Target, a gammaproteobacterial tRNA (guanine(46)-N(7))-methyltransferase: MQSSSRQVQSSQRGVHPGLPALLRRHQRQPWQKPPQSVDQPALNTLDAALETHRGSVVLDSFCGTGHSTAILCGRYPDALVIGVDKSSHRLDRHPELPENGLLLQAHCEAVWRHLRERRTRLLAHTILYPNPWPKPGHLGRRIHGHPAFTELLALGGHLELRSNWRLYVEEFGVALTLLGHPSRVAISSTEGAALTLFEEKYRKSGHELWSLSADLVSSQDEAVV

Starting minibinder, 63 residues: DILYELLKENKKELKKYYKNGDIDSLIDLATKILIESVKKAREEGIILQMYKHPKKVKQVLKE

Here is the predicted structure of the unmutated complex.
């Protein structure tokens, strides 16, 4: 999650040239890191909620304080809306959540794999202002460069990504394309209510915000990698 | 269309790799062309772009 309203600074000038090879490596060597015990309480809570819920599921990955999760509960009133963040400090500052909302303290990657293993398909998935990791050597720390990226994609649904770093969004879009998922990349509209407190503050700075959307319900193109 | 123009500029190499069954080289070149199209779109001030695998590689190869 972004911690500043400042523009992202990076020596990287375009899509990382190592991205295609990295994606091929992850396809050949799936993420097999063992489950961490720190995630298990959140996964147990998730399972309990899924056993009693009969409708669609919406995921808000890296939800920070859960401000966006609360808004999404109103947008998807018939869905179970799940916000995930690893920081108890951020989650402790959450707003009041509607009855259909759930906040989990966990690594997002663990939740993605868990949902895939349960064969849970998402209606929608939001990723709002993730840590950009702007140094070129940190490509593998970016969501689309992480070995668990394919776990995220397997969940399907309407994916929405927002960032204050245009290159991050473009690079994410290229990664999706190479894995067979079309997407739309555009400057974000400033109309309507902000989804996060970061977005609200950043809009006032006058700097650009960028968005990606992709329909992951079914593949429309063959994967390239 | 920036992607289509870039594919046309590389038509000879794309056809060679396809004809020879050199799938790895074909994918690598198509990927390079995709990434270049993103860069050119930024340079031209485009603020909305649809990202798709270039089905037009197949179109270029059929011509």
């Amino acid at each position: 999650m972004q911690s500043s309203s400042r523009q992202v600074q990076s020596s990287q000038r375009g899509v990382h040239p190592g991205l295609p090879a990295l994606l091929r490596r992850h396809q050949r060597q799936p993420w097999q890191k063992p489950p961490q015990s720190v995630d298990q309480p959140a996964l147990n809570t998730l399972d309990a909620a899924l056993e009693t819920h009969r409708g669609s599921v919406v995921l808000d990955s890296f939800c920070g304080t859960g401000h966006s999760t609360a808004i999404l509960c109103g947008r998807y009133p018939d869905a179970l809306v799940i916000g995930v963040d690893k920081s108890s400090h951020r989650l402790d500052r959450h707003p009041e959540l509607p009855e259909n909302g759930l906040l989990l303290q966990a690594h997002c990657e663990a939740v993605w794999r868990h949902l895939r293993e349960r064969r849970t398909r998402l209606l929608a998935h939001t990723i709002l202002y993730p840590n950009p990791w702007p140094k070129p050597g940190h490509l593998g720390r970016r969501i689309h460069g992480h070995p668990a990226f394919t776990e995220l994609l397997a969940l399907g649904g309407h994916l929405e990504l927002r960032s204050n770093w245009r290159l991050y969004v473009e690079e994410f879009g290229v990664a999706l394309t190479l894995l067979g998922h079309p997407s739309r990349v555009a400057i974000s509209s400033t109309e309507g209510a902000a989804l996060t407190l970061f977005e609200e503050k950043y809009r006032k700075s006058g700097h650009e915000l960028w968005s990606l959307s992709a329909d992951l319900v079914s593949s429309q193109d063959e994967a390239v990698v | 269309d920036i992607l289509y123009e870039l594919l046309k500029e590389n038509k000879k190499e794309l056809k060679k790799y396809y004809k020879n069954g050199d799938i790895d080289s074909l994918i690598d070149l198509a990927t390079k062309i995709l990434i270049e199209s993103v860069k050119k779109a930024r340079e031209e001030g485009i603020i909305l772009q649809m990202y798709k695998h270039p089905k037009k590689v197949k179109q270029v190869l059929k011509e």

The site centres on a target helix carrying R166, E170, G173, V174, T177 and L178, beside a strand running through R184 to I187. The binder meets it with its second helix, the following loop and its third helix. All structures and outcomes here come from computation rather than experiment. Mutations are always in the binder, and each variant is compared with the current lead, initially the starting design.

What does I27L+I35K do? Both isoleucines sit in the second helix, I27 against target V224 and I35 against target V15.

Result: The variant ranks far worse and cannot be placed reliably on the target. Putting charged lysine at a hydrophobic contact is a plausible cause, but the two mutations are not separated.

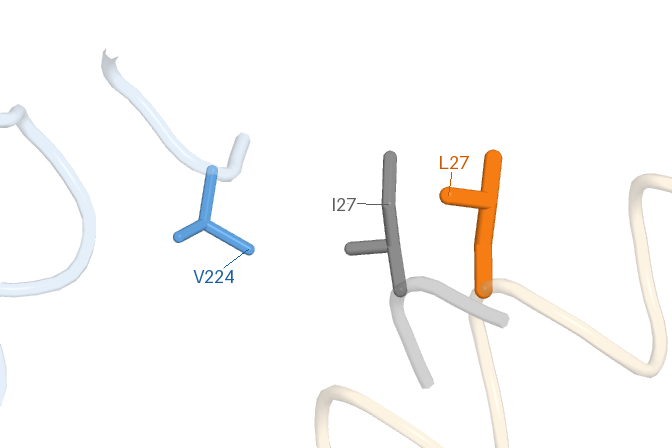
I27L near target V224, with the variant overlaid on the earlier pose; the old side chain is gray, the new one orange and the target's residues blue. Dashes in these pictures mark polar contacts in a single prediction; the text goes by what most predictions agree on, which may be fewer bonds.

What about Y51T? This third-helix tyrosine rests on target E170, G173, V174 and V185, and its backbone hydrogen-bonds to that of S183.

Result: It ranks far worse. Threonine touches only target P182, and binder I47 loses its backbone bond to target I187. In this arrangement, a small side chain probably cannot cover the patch that the ring occupies.

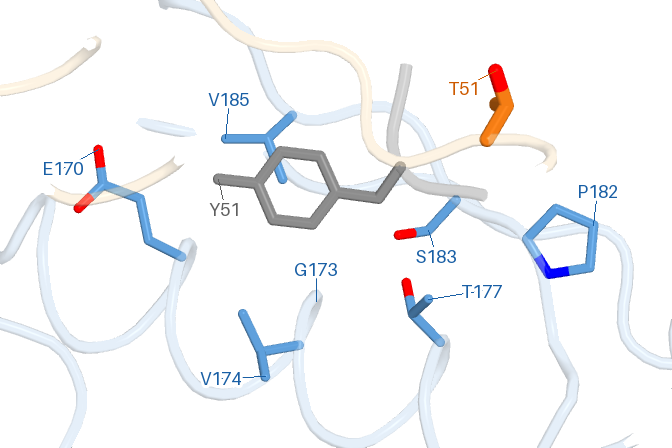
Y51T with target E170, G173, V174, P182, S183 and V185.

How does R42T+Y51F fare? Besides removing the same tyrosine's hydroxyl, it replaces second-helix R42, which forms a salt bridge with target E170 and lies against like-charged R166.

Result: This pair ranks worse. T42 hydrogen-bonds to both target residues, while F51 keeps the tyrosine's contacts except with target E170. The lost salt bridge may outweigh any relief from repulsion, though either mutation could contribute.

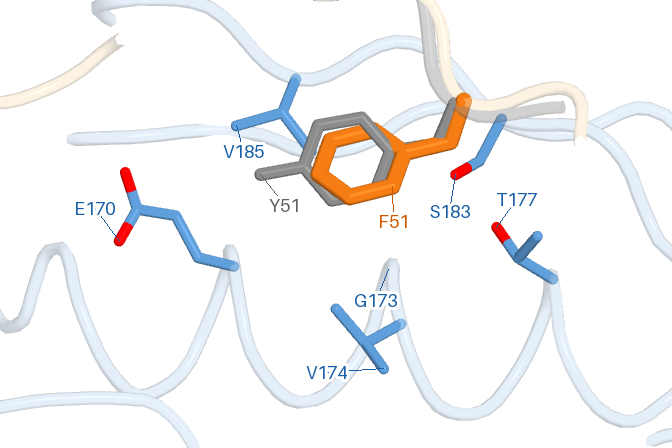
Y51F with target E170, G173, V174, S183 and V185.

Does H53N matter, where the third-helix histidine contacts target D221 and V224?

Result: The ranking hardly moves, and the lead stays. Asparagine only grazes target T177 and V224, suggesting that the histidine's contacts add little.

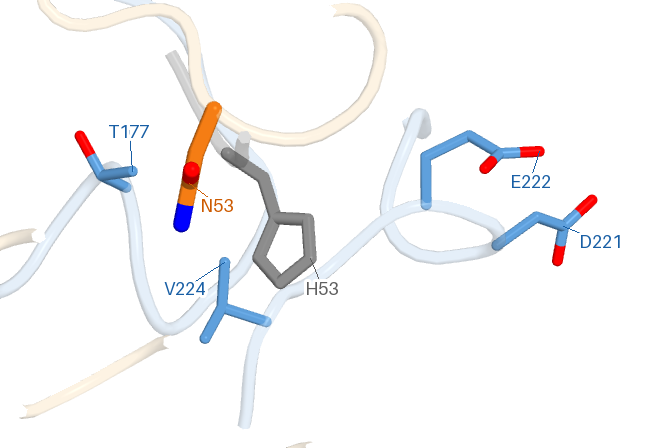
H53N with target T177, D221, E222 and V224.

What happens with I35V+I47A? I35 touches target V15; loop residue I47 rests on target I187 and W210 and shares a backbone hydrogen bond with I187.

Result: The design ranks far worse, with no dependable bound arrangement. Both mutations trim hydrophobic side chains, so lost packing is a likely explanation, though their shares are unknown.

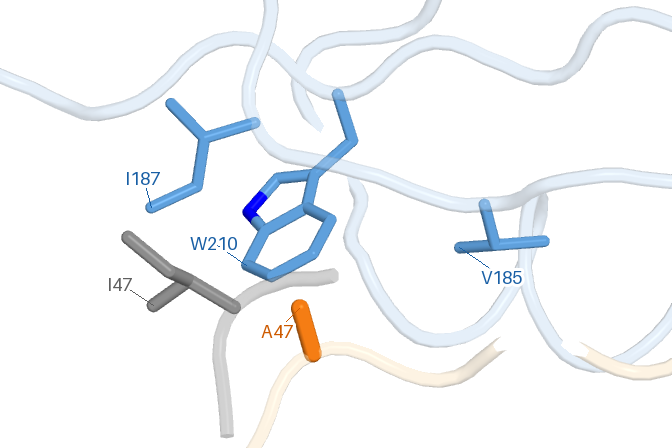
I47A with target V185, I187 and W210.

And I46Q+L48F, both in the loop? I46 hydrogen-bonds through its backbone to target R166, and L48 lies against target R184 and A186.

Result: This variant ranks far better and becomes the current lead. Q46 keeps the backbone bond, while F48 merely brushes target V185. Binder I35, I47 and M50 gain contacts with target P20, V185 and E170, respectively, and binder Y51 now lies against target P182 and R184. Binder I47 and Q49 lose their backbone pairing with the target strand. The gain may come from this resettling of the interface, since the mutated residues' own contacts do not explain it.

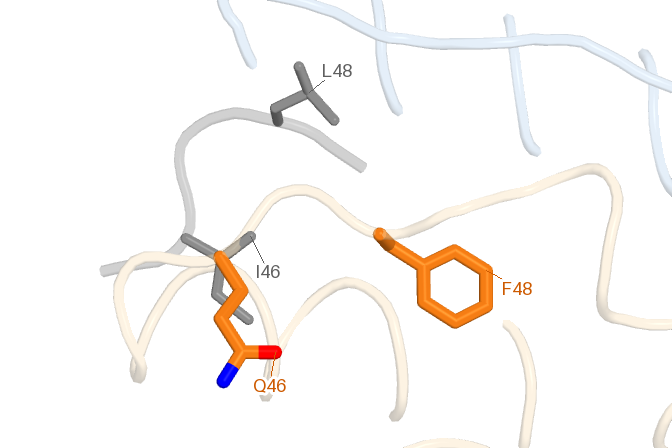
I46Q+L48F, with the old binder overlaid on the new pose.

How does I47R+H53Y compare? I47 now nestles among target V185, I187 and W210, while H53 just reaches target T177.

Result: It ranks far worse. Y53 gains packing against target T177 and V224, but R47 retains only a glancing contact with target V185. Charged arginine probably suits that hydrophobic patch poorly, although it is not tested alone.

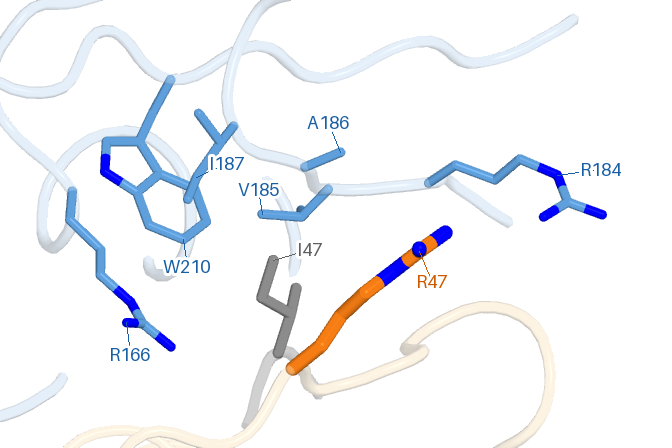
I47R with target V185, I187, W210 and nearby residues.

What comes of Q46Y+Y51L? Q46 makes the backbone bond to target R166; Y51 contacts target P182 and R184 and pairs with the backbone of S183.

Result: The variant ranks worse. Both backbone bonds survive, and L51 shifts to target G173. The loop regains its earlier strand pairing, while binder I35 and I47 lose their contacts with target P20 and V185. A partial return to the starting arrangement may explain the drop.

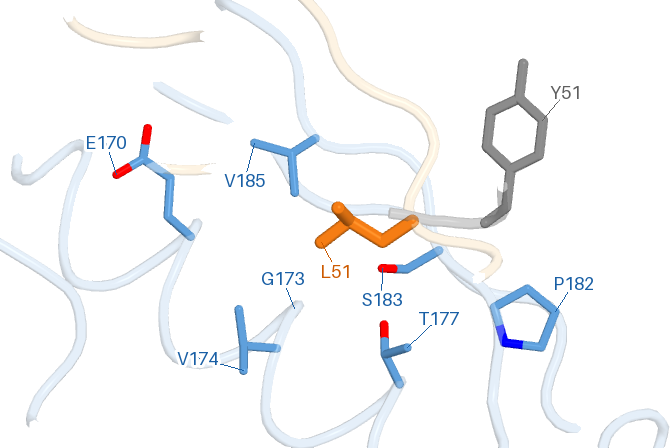
Y51L with target G173, P182, S183 and nearby residues.

What does I27F+P54F change? I27 only skims target V225, as third-helix P54 does target V224.

Result: It ranks about level with the current lead and is not kept. F27 reaches target L178 and F54 target T177, but binder M50 loses contact with target V185. Extra hydrophobic contact here appears to bring no net benefit.

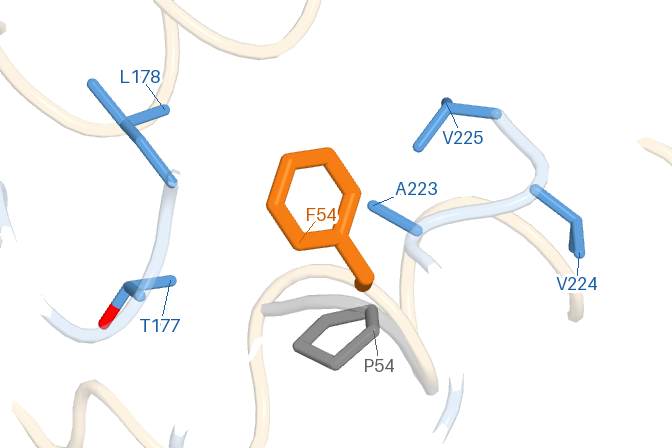
P54F with target T177, L178, A223, V224 and V225.

What if that proline, in light contact with target V224, is replaced through P54N?

Result: The design ranks better and takes over as the current lead. Asparagine hydrogen-bonds to the backbones of target T177 and E222 and fits against E222, A223 and V224. Binder K58 also engages target A223 and V224, and binder D24 replaces D28 in a salt bridge with target R24. The amide donates hydrogen bonds that proline cannot, which likely helps secure the target's tail.

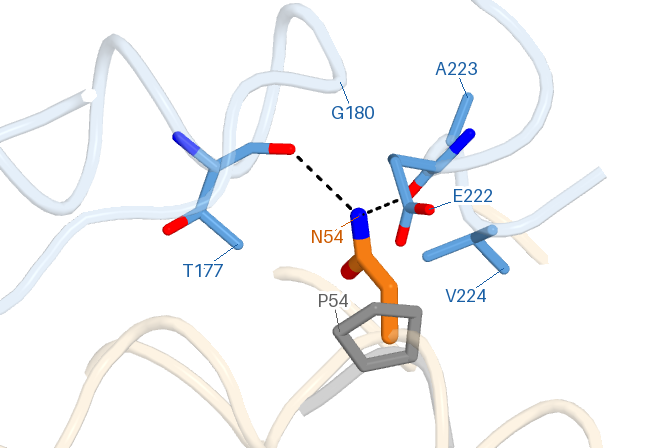
P54N with target T177, G180, E222, A223 and V224.

Where does Q49I+N54L land? Loop residue Q49 hydrogen-bonds to the backbone of target V185, and N54 to those of target T177 and E222.

Result: It ranks far worse. I49 bonds to target V185 through its own backbone, but L54 keeps only a contact with target E222. Binder L34 and I35 also lose some packing. Leucine is close to asparagine in size, so missing hydrogen bonds are a likely cause, though Q49I may contribute.

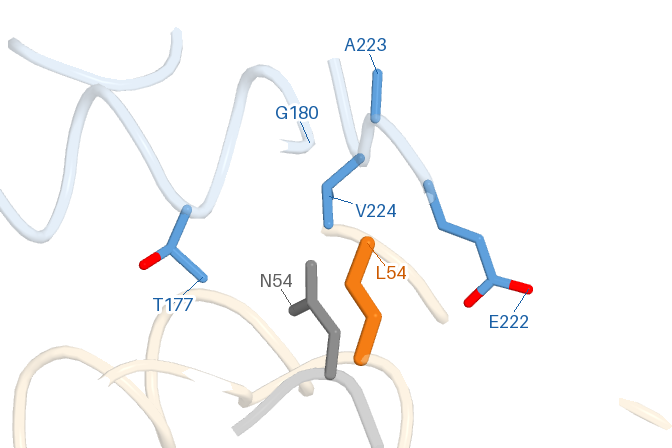
N54L with target T177, G180, E222, A223 and V224.

How about Q46V+Y51D? Q46 and Y51 still bond through their backbones to target R166 and S183, with the tyrosine against target P182 and R184.

Result: The ranking is essentially unchanged, so the lead stands. Both backbone bonds persist, and D51 still touches target P182. These positions now seem to contribute mainly through their main chain.

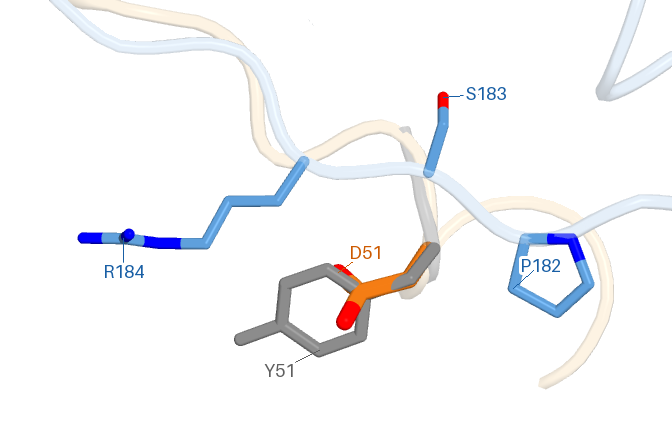
Y51D with target P182, S183 and R184.

What follows from I27V+Y51A? I27 lightly touches target R24 and V225, and Y51 meets target P182, S183 and R184.

Result: This too ranks about the same and is not carried forward. V27 grazes target V225, and A51 scarcely reaches target P182 and S183. The contrast with Y51T probably reflects the changed pose: binder M50 now covers the patch that the tyrosine originally held.

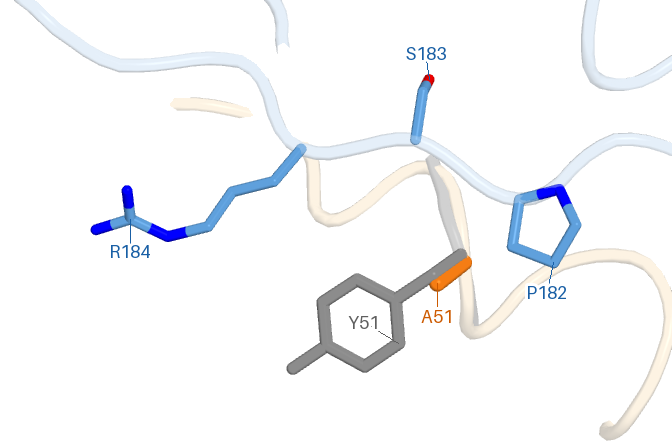
Y51A with target P182, S183 and R184.

What is the effect of R42V, with the arginine still beside target R166 and salt-bridged to target E170?

Result: On its own, this mutation ranks far worse. Valine makes only slight contact with either residue. Arginine's reach and charge pairing appear to be worth more than the cost of a positive neighbour.

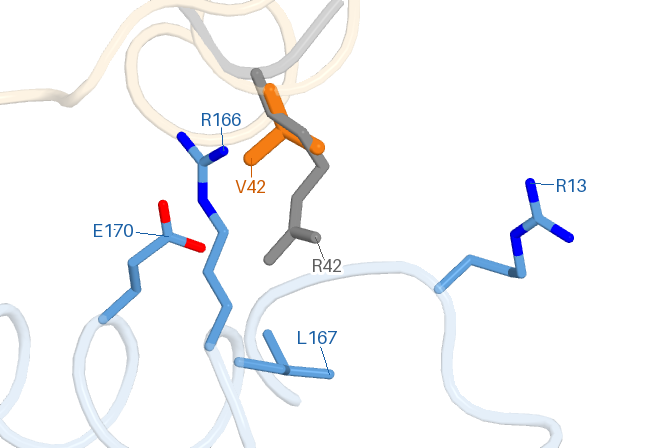
R42V with target R13, R166, L167 and E170.

How does I27K+M50T do? I27 skims target R24 and V225, while third-helix M50 lies across target E170, G173, V174 and V185.

Result: The pair ranks far worse. K27 stays peripheral, near target V225. T50 forms hydrogen bonds with target S183 but gives up methionine's packing, and binder I47 and Q49 lose contacts with target V185. The new bonds probably cannot repay the uncovered patch, though the lysine may share responsibility.

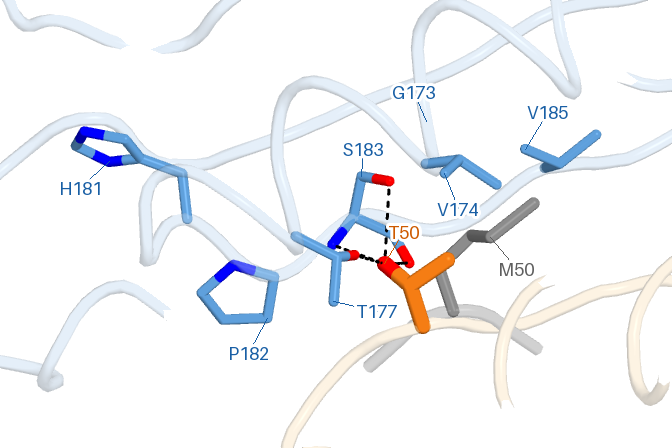
M50T with target G173, V174, S183, V185 and nearby residues.

The best design overall carries I46Q+L48F+P54N, ranks far better than the start and has a confidently predicted interface: DILYELLKENKKELKKYYKNGDIDSLIDLATKILIESVKKAREEGQIFQMYKHNKKVKQVLKE

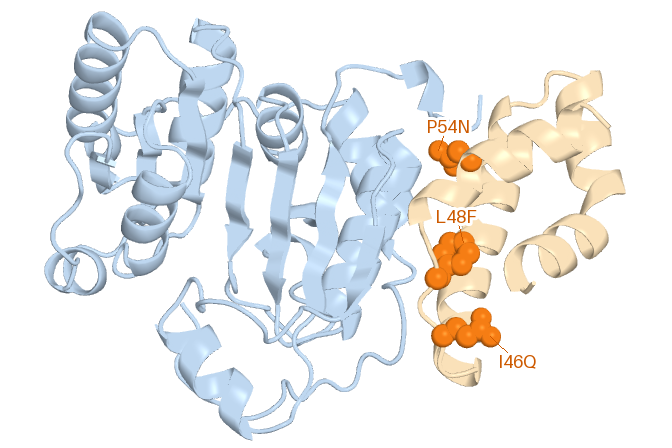
The final complex, with the target pale blue, the binder pale orange and the side chains of I46Q+L48F+P54N as orange spheres.

What, then, does this target want from a binder? The predictions favor hydrophobic side chains like I47 against target V185, I187 and W210, and like M50 over target G173 and V174, although both were mutated only in pairs. Single mutations support a long, positive residue at binder position 42 for target E170, and a compact hydrogen-bond donor at 54 for the target backbone at T177 and E222. Binder T31, L34, I35 and V38 supply further packing along the second helix, and Q46 and F48 are favored as a pair.

Binder positions 27 and 53 tolerate some changes, as does 51 in the final arrangement. The predictions argue against shrinking or charging the hydrophobic anchors, or trading the salt bridge and the asparagine's hydrogen bonds for nonpolar side chains.